The surface we are looking at belongs to a RelE/StbE family addiction module toxin from the Terrabacteria group. It combines hydrophobic side chains on helices, tyrosines on strands, and loops bearing charged and polar groups, and an antibody Fv lies across it.

Here is the target: MHKLRINPMATEDLIEIRDYIMKELENPTAAVNVVRKIIESYEQLKEFPMLGVDLSTKVNVQTDFRYLVSGSYIVFYQADNESVSIYRILYARRDYLKILFPNEVDID

Here is the starting design: VH: QVQLVQSGAEVKKPGSSVKVSCKASGYTFTSHSMSWVRQAPGQGLEWIGGILTLLGEPNYNAKFQGRVTITVDKSTTTAYMELSSLRSEDTAVYFCARGGPYPDYDGMDVWGQGTTVTVSS VL: DIQMTQSPSSLSASVGDRVTITCKASQSIGRALAWYQQKPGKAPKFLIYAASNLESGVPDRFSGSGSGTDFTLTISSLQPEDFATYFCQQSVFETITFGQGTKLEIK

Structure prediction before any mutation:
């Protein structure tokens, strides 16, 4: 099994997701359930680190990121021979390419 | 101006397939999702599925899983919906619709004109 | 799946009337509710998002309210162009569901 590492920014992403659903959508039960489903989805990467899709096949930026889709959220991660690093967890309709690659121009 | 223009009406036999196109213009195609919604004569609205246009990741209503394929061509800013194994109850107007400007309130703010698909022997 | 039930299924009213249409979710959706207007032969028109926020260009005689499971669309003074079918929609969970529609007819 690979070691699972959670980037501090990904932890902050989960808190933001929970807080948004709690406060703006006024739905604390959904907030807990959405966060739990996201965590369950990336826990699979300990056993199947290449389960996600290679992001470089989908965008015009050179990257070693892979991704999983969990409902309306995308888990961006990197894997090597021994570990999986969860980098960001972002809403699918955000401009996540600008978040992931802030110094790139014309990445559409 | 934001516009979604769909392909023309189709008449199909049971058991065949239909592929409807939706050409987007007036906005950055990859900044929004695209949904497909149908409406049978005299009936309400039924969501078929949608797609993340940048990543090409579809999501389907379970009712249509196995019969529907939603795709995009980013170079032509066009979304497609293909429905196979057609039956008479698939007779409907098929709409494409762009996701709303607020990602967490998934309203569909711009709609195509609709494509009538008639399935008859 | 979350089911959305609208009431009434049809309604007759006169120009100038105040009308109220309700939408009930089978489980809590918070404020994640949209409203649409559809005229015969036309695509739906987006009216309200997040239960109560008017889409740009929608007249202020339209208002929405509610949270959780019970939602209301109100037209404060009905105009001739408001005779249409109205749909609610939820999208909190991974699927999108519409209410069955409320047909608003001229008396």
């Amino acid at each position: 099994m690979h070691k699972l590492r959670i980037n501090p920014m990904a932890t902050e992403d989960l808190i933001e997701i929970r807080d948004y659903i709690m406060k703006e959508l006024e739905n604390p039960t959904a907030a807990v359930n959405v966060v739990r489903k996201i965590i369950e989805s990336y826990e699979q990467l300990k056993e199947f680190p290449m389960l996600g899709v290679d992001l470089s096949t989908k965008v015009n930026v050179q990257t070693d990121f892979r991704y999983l889709v969990s409902g309306s959220y995308i888990v961006f991660y990197q894997a090597d021979n021994e570990s999986v690093s969860i980098y960001r967890i972002l809403y699918a309709r955000r401009d996540y390419l600008k978040i992931l690659f802030p110094n790139e121009v014309d990445i559409d | 101006q934001v516009q979604l223009v769909q392909s023309g009406a189709e008449v199909k036999k049971p058991g065949s397939s239909v592929k409807v196109s939706c050409k987007a213009s007036g906005y950055t195609f990859t900044s929004h999702s695209m949904s497909w919604v149908r409406q049978a004569p005299g009936q309400g609205l039924e969501w078929i599925g949608g797609i993340l246009t940048l990543l090409g990741e579809p999501n389907y209503n379970a009712k249509f899983q196995g019969r529907v394929t939603i795709t995009v061509d980013k170079s032509t800013t066009t979304a497609y919906m293909e429905l196979s194994s057609l039956r008479s109850e698939d007779t409907a107007v098929y709409f494409c619709a762009r996701g709303g400007p607020y990602p967490d309130y998934d309203g569909m703010d711009v709609w195509g004109q609709g494509t009538t698909v008639t399935v008859s022997s | 799946d979350i089911q959305m039930t609208q009431s009434p299924s049809s309604l007759s009213a006169s120009v100038g009337d105040r009308v109220t249409i309700t939408c009930k979710a089978s489980q809590s959706i918070g404020r994640a509710l949209a409203w649409y207007q559809q005229k015969p032969g036309k695509a739906p028109k987006f009216l309200i998002y997040a239960a109560s926020n008017l889409e740009s260009g929608v007249p202020d005689r339209f208002s929405g309210s509610g949270s959780g499971t019970d939602f209301t669309l109100t037209i404060s003074s009905l105009q001739p162009e408001d005779f249409a079918t109205y749909f609610c929609q939820q999208s909190v969970f991974e699927t999108i569901t519409f209410g069955q529609g409320t047909k608003l007819e001229i008396k």

Every structure and outcome here is computed, so each verdict comes from a prediction and none from an assay. Binder residues carry VH or VL, and all others are the target's. Numbering runs sequentially along each chain.

## Trial 1: VL Gly30 and VL Glu94

For the variant with arginine in place of VL Gly30 and alanine in place of VL Glu94, predicted affinity declines. The glycine grazes Leu25, Glu26 and Asn27, while the glutamate forms a salt bridge with Lys37 and a hydrogen bond to the Gly71 backbone. An alanine side chain can do neither, and arginine may crowd its neighbours, but without a reliable pose these remain guesses.

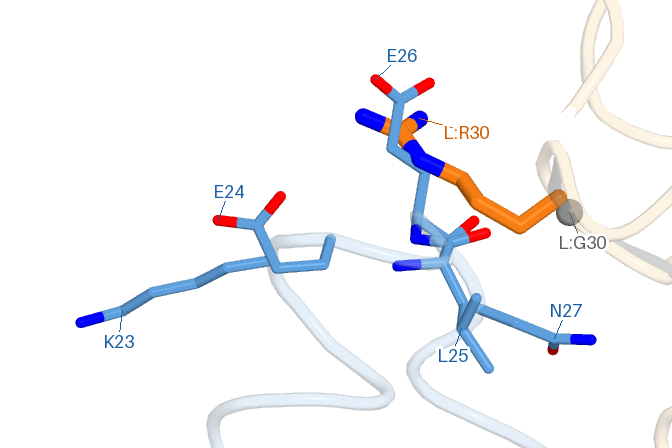
Arginine (orange) in place of VL Gly30 (gray), laid onto the earlier pose, with target Lys23 to Asn27 in blue. Here and below, any dashes link polar atoms that lie close in one sampled model; only those that persist from model to model count as bonds in the text.

## Trial 2: VH Ser33 and VH Leu55

It is through aspartate in place of VH Ser33 and tyrosine in place of VH Leu55 that the binder is modified, and its predicted affinity falls. The serine just reaches Arg93, and the leucine nestles against Tyr67 and Tyr96. The variant's placement is uncertain; tyrosine may be too bulky there, though either edit could be responsible.

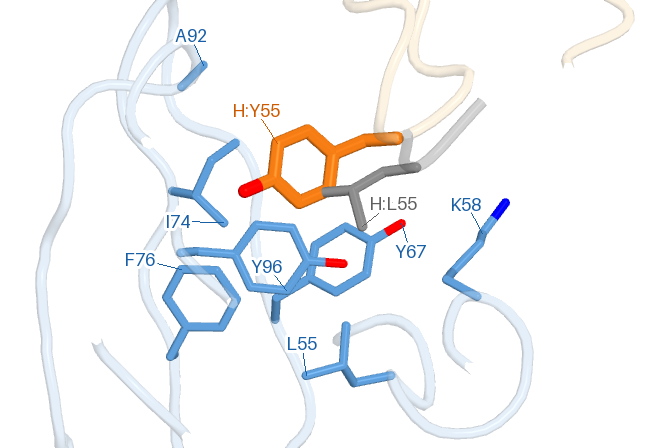
Tyrosine in place of VH Leu55, with target Lys58, Tyr67 and Tyr96.

## Trial 3: VH Asp104

As for serine in place of VH Asp104, the binder is predicted to end up binding worse. This CDR-H3 aspartate rests against Tyr20 and Tyr91, and its backbone hydrogen-bonds to Tyr91. The smaller serine may give up some packing, although its contacts cannot be read with confidence.

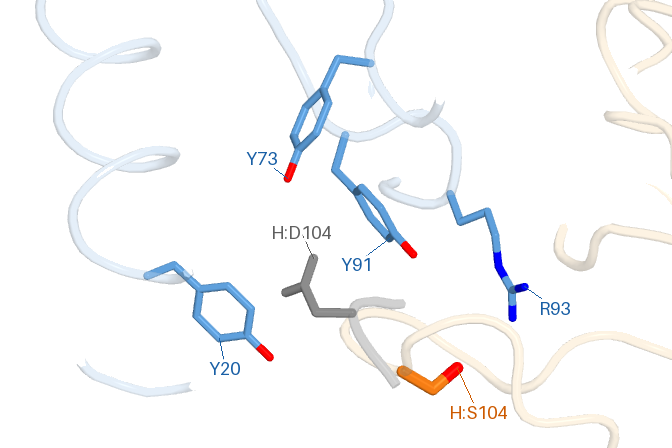
Serine in place of VH Asp104, with target Tyr20 and Tyr91.

## Trial 4: VH Thr30

The variant with arginine in place of VH Thr30 is modelled to engage the target less strongly than the running best does. The threonine, in CDR-H1, brushes Asp108, so a positive charge looks reasonable. Yet no dependable pose emerges, and the contacts leave the loss unexplained.

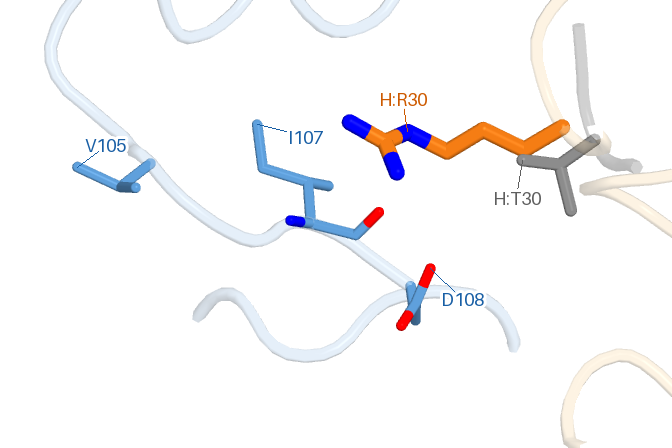
Arginine in place of VH Thr30, with target Val105, Ile107 and Asp108.

## Trial 5: VH Leu52 and VH Tyr105

The way I see it, phenylalanine in place of VH Leu52 with lysine in place of VH Tyr105 is a predicted loss for binding. The leucine sits against Ala92, while the tyrosine covers Leu25 and hydrogen-bonds to the Glu24 backbone. Both patches may be disturbed, but the new arrangement is unresolved.

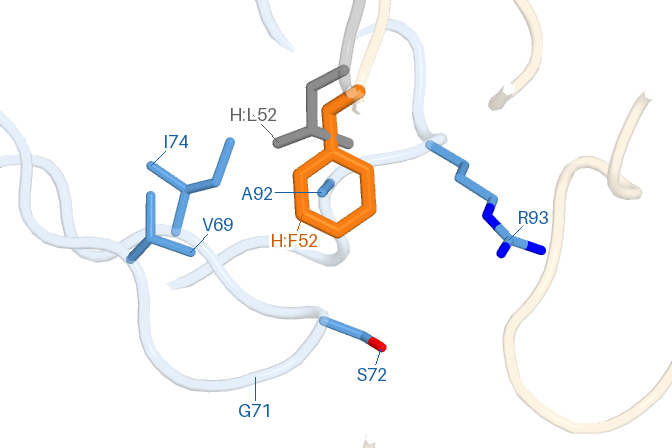
Phenylalanine in place of VH Leu52, with target Ile74, Ala92 and Arg93.

## Trial 6: VH Leu52

For the variant with tryptophan in place of VH Leu52, computed affinity declines. This time the CDR-H2 position changes alone. There is no trustworthy pose, but I suspect the space beside Ala92 suits leucine better than a rigid double ring.

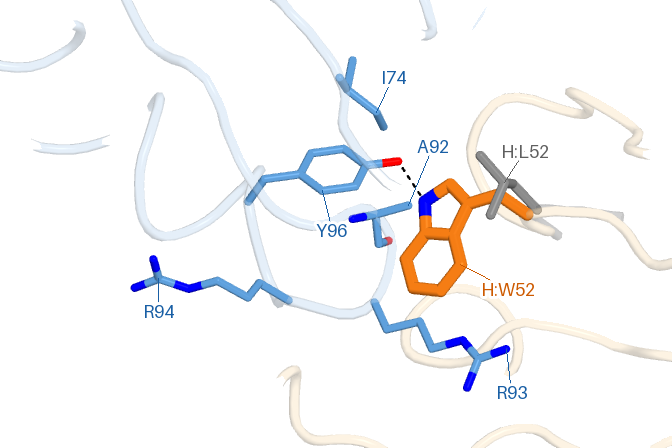
Tryptophan in place of VH Leu52, with target Ile74, Ala92 and Tyr96.

## Trial 7: VH Leu52 and VL Glu94

Through tyrosine in place of VH Leu52 and isoleucine in place of VL Glu94, the binder is modified, and its expected affinity falls. A ring again replaces the leucine at Ala92, and isoleucine has no charge to offer Lys37. Either could matter, and the new contacts are unclear.

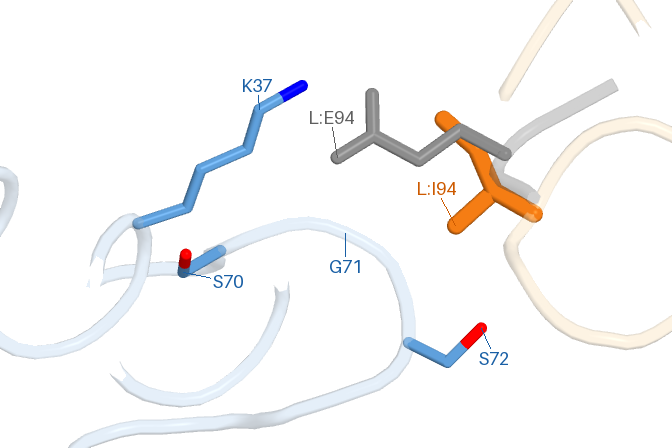
Isoleucine in place of VL Glu94, with target Lys37, Gly71 and Ser72.

## Trial 8: VH Pro103 and VL Ser28

As for leucine in place of VH Pro103 and aspartate in place of VL Ser28, the binder ends up with worse predicted binding. The proline leans on Tyr91 and bonds to it through its backbone; the serine's backbone bonds to Asn27. Losing proline may loosen CDR-H3, and aspartate may repel Glu26, but the structure is too uncertain to say.

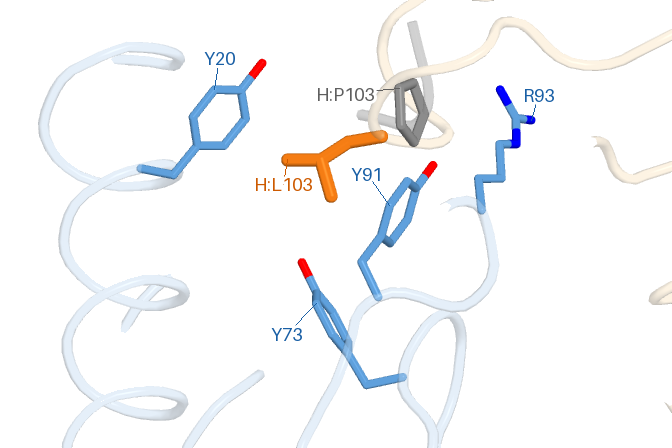
Leucine in place of VH Pro103, with target Tyr20, Tyr91 and Arg93.

## Trial 9: VH Glu57 and VL Glu94

The variant with methionine in place of VH Glu57 and tryptophan in place of VL Glu94 is predicted to engage the target far less strongly than the running best does. VH Glu57 hydrogen-bonds to Tyr67 and lies against it and Val69. Removing that bond along with the Lys37 salt bridge could explain the large drop, though no credible pose confirms it.

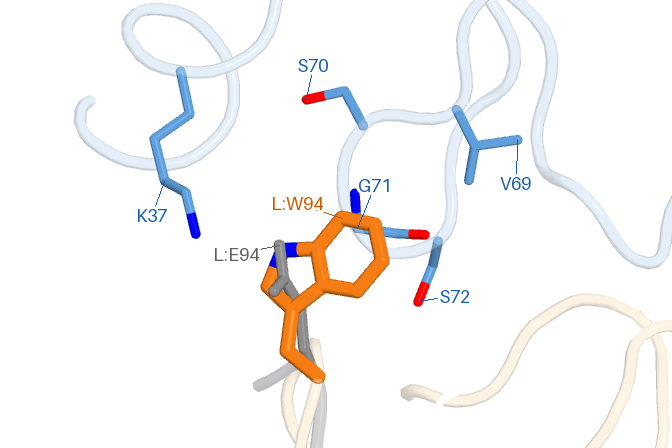
Tryptophan in place of VL Glu94, laid onto the earlier pose, with target Lys37 and Gly71.

## Trial 10: VH Leu55 and VH Gly107

To my eye, tyrosine in place of VH Leu55 with aspartate in place of VH Gly107 is a loss for modelled binding. The glycine has no lasting target contact, and the variant cannot be placed reliably. Both trials with this tyrosine lose, hinting that Tyr67 and Tyr96 prefer leucine, but neither tests it alone.

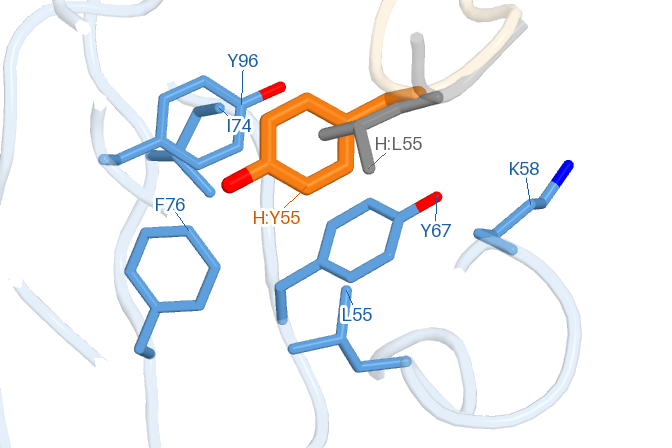
Tyrosine in place of VH Leu55, laid onto the earlier pose, with target Lys58, Tyr67 and Tyr96.

## Trial 11: VH Gly99

For the variant with tyrosine in place of VH Gly99, predicted affinity improves greatly. Glycine hardly reaches Arg93, whereas tyrosine lies against it, plausibly giving the long arginine a supporting surface.

The pose also shifts. VL Gln27 gains a hydrogen bond to Asn27, and VL Ser28 bonds to the backbones of Leu25 and Glu26. Meanwhile VH Asp104 loses its packing with Tyr20 and Tyr91, as does VH Tyr105 with Leu25. The benefit may therefore reflect the whole rearrangement. This variant becomes the running best.

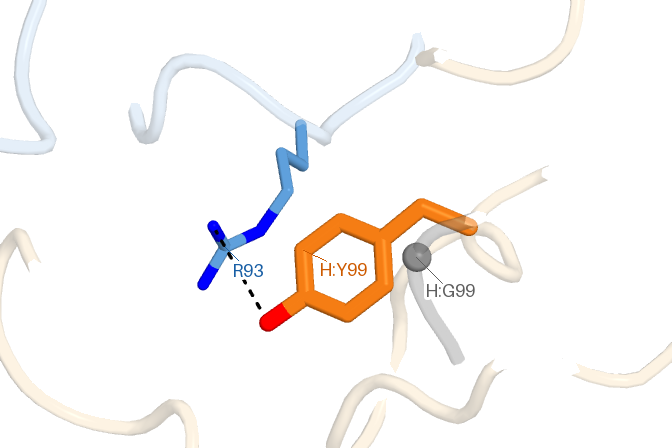
Tyrosine in place of VH Gly99, with target Arg93.

## Trial 12: VL Ser28

It is through threonine in place of VL Ser28 that the binder changes next, and its computed affinity falls. Threonine keeps the serine's contacts with Leu25, Glu26 and Asn27, so nothing local explains the result. Elsewhere, VH Asp106 loses its salt bridge to Arg93, which may be the cost. The serine stays.

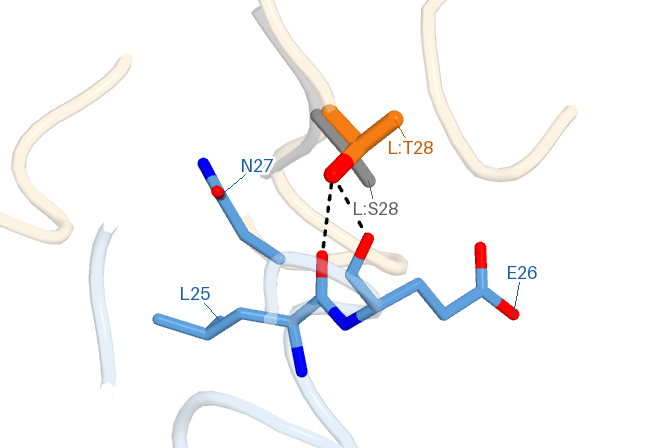
Threonine in place of VL Ser28, with target Leu25, Glu26 and Asn27.

## Trial 13: VH Ser33 and VL Gly30

As for asparagine in place of VH Ser33 and lysine in place of VL Gly30, the binder is expected to bind far worse. Asparagine only skims Ala92 and Arg93. Lysine meets Glu24 and Leu25, forming a salt bridge with Glu24, while VH Tyr102 and VL Ser91 pick up Arg93.

However, the glycine's backbone hydrogen bond with Leu25 disappears, as does the bond from VL Ser28 to the Glu26 backbone. Close backbone fit may matter more than an added charge pair, although the edits are not separated. Neither is kept.

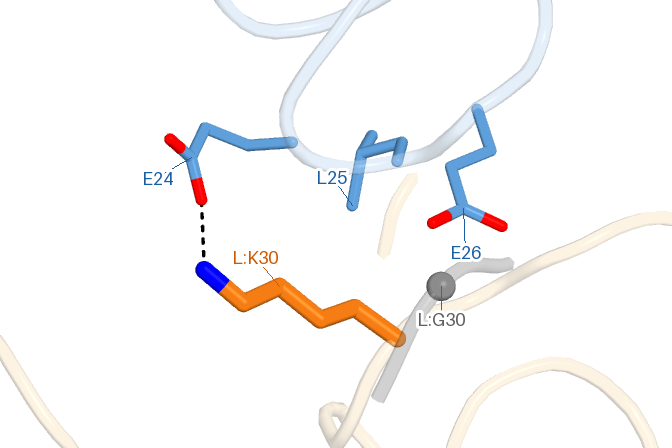
Lysine in place of VL Gly30, with target Glu24, Leu25 and Glu26.

## Trial 14: VH His32 and VL Ala32

The variant with tyrosine in place of VH His32 and valine in place of VL Ala32 is predicted to engage the target more strongly than the running best does. Neither histidine nor tyrosine makes steady target contact. Valine presses against Leu25, which alanine scarcely reaches; VH Tyr102 also gains Arg93, and VL Phe93 gains Val34. Fuller hydrophobic packing is a plausible reason, but the tyrosine could act indirectly. Both edits carry forward.

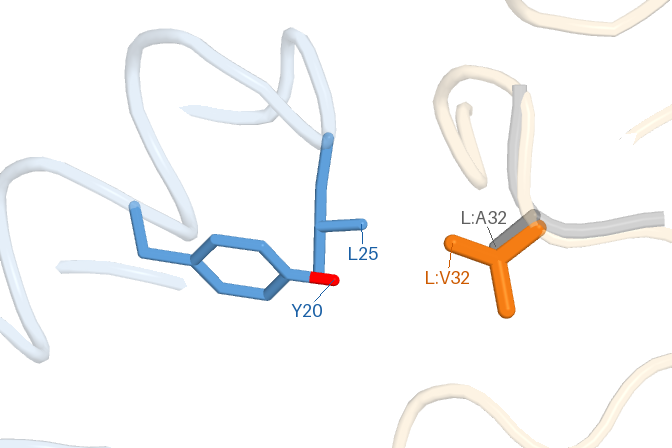
Valine in place of VL Ala32, with target Tyr20 and Leu25.

## Trial 15: VH Tyr99

The way I see it, glutamine in place of VH Tyr99 is a non-event for predicted binding. Glutamine also lies against Arg93, and VH Ser33 takes up contact with that arginine as VH Tyr102 lets go. Apparently reach matters here more than an aromatic ring. The running best keeps its tyrosine.

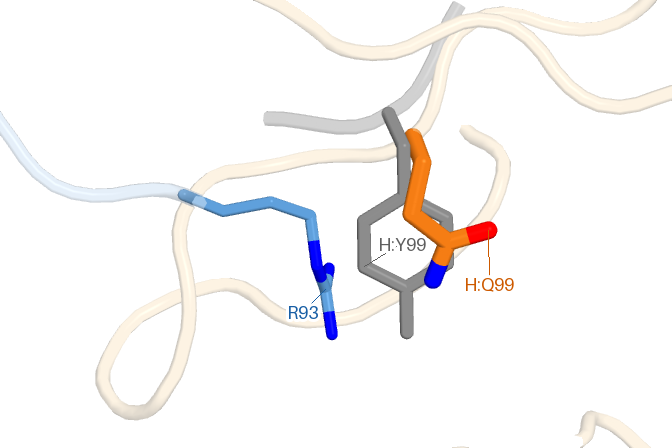
Glutamine in place of VH Tyr99, with target Arg93.

## What this target wants

The overall best has tyrosine in place of VH Gly99, tyrosine in place of VH His32 and valine in place of VL Ala32. Its interface is modelled with confidence, and its predicted binding is far better than the starting design's.

Here is its sequence: VH: QVQLVQSGAEVKKPGSSVKVSCKASGYTFTSYSMSWVRQAPGQGLEWIGGILTLLGEPNYNAKFQGRVTITVDKSTTTAYMELSSLRSEDTAVYFCARYGPYPDYDGMDVWGQGTTVTVSS VL: DIQMTQSPSSLSASVGDRVTITCKASQSIGRVLAWYQQKPGKAPKFLIYAASNLESGVPDRFSGSGSGTDFTLTISSLQPEDFATYFCQQSVFETITFGQGTKLEIK

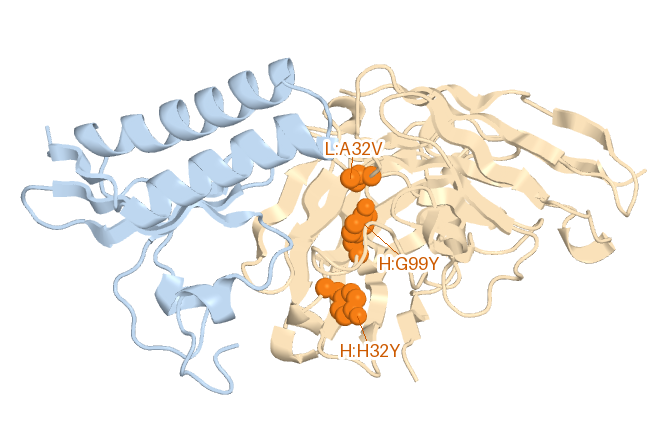
The final complex, with the target pale blue, the binder pale orange and side chains that differ from the start as orange spheres.

The predictions favor surrounding Arg93, with a side chain long enough to reach it at VH 99, either tyrosine or glutamine, and the negative charge of VH Asp106. Around Leu25 they favor hydrophobic cover from VL Val32, VL Val92 and VL Phe93, with small VL Ser28 and VL Gly30 hydrogen-bonding to the target backbone.

They also favor keeping VH Leu52 against Ala92, VH Leu54 and VH Leu55 against Tyr96, and VH Glu57 bonded to Tyr67. VL Glu94 finishes beside Gly71 and Ser72 without its initial salt bridge; every variant replacing it loses, though always alongside another edit.

They argue against aromatic bulk at VH 52 and VH 55 and long positive side chains at VL 30, mostly on the evidence of paired edits. Arginine at VH 30, serine at VH 104 and threonine at VL 28 each lose alone. On this surface, a nearby opposite charge is no guarantee of better predicted binding.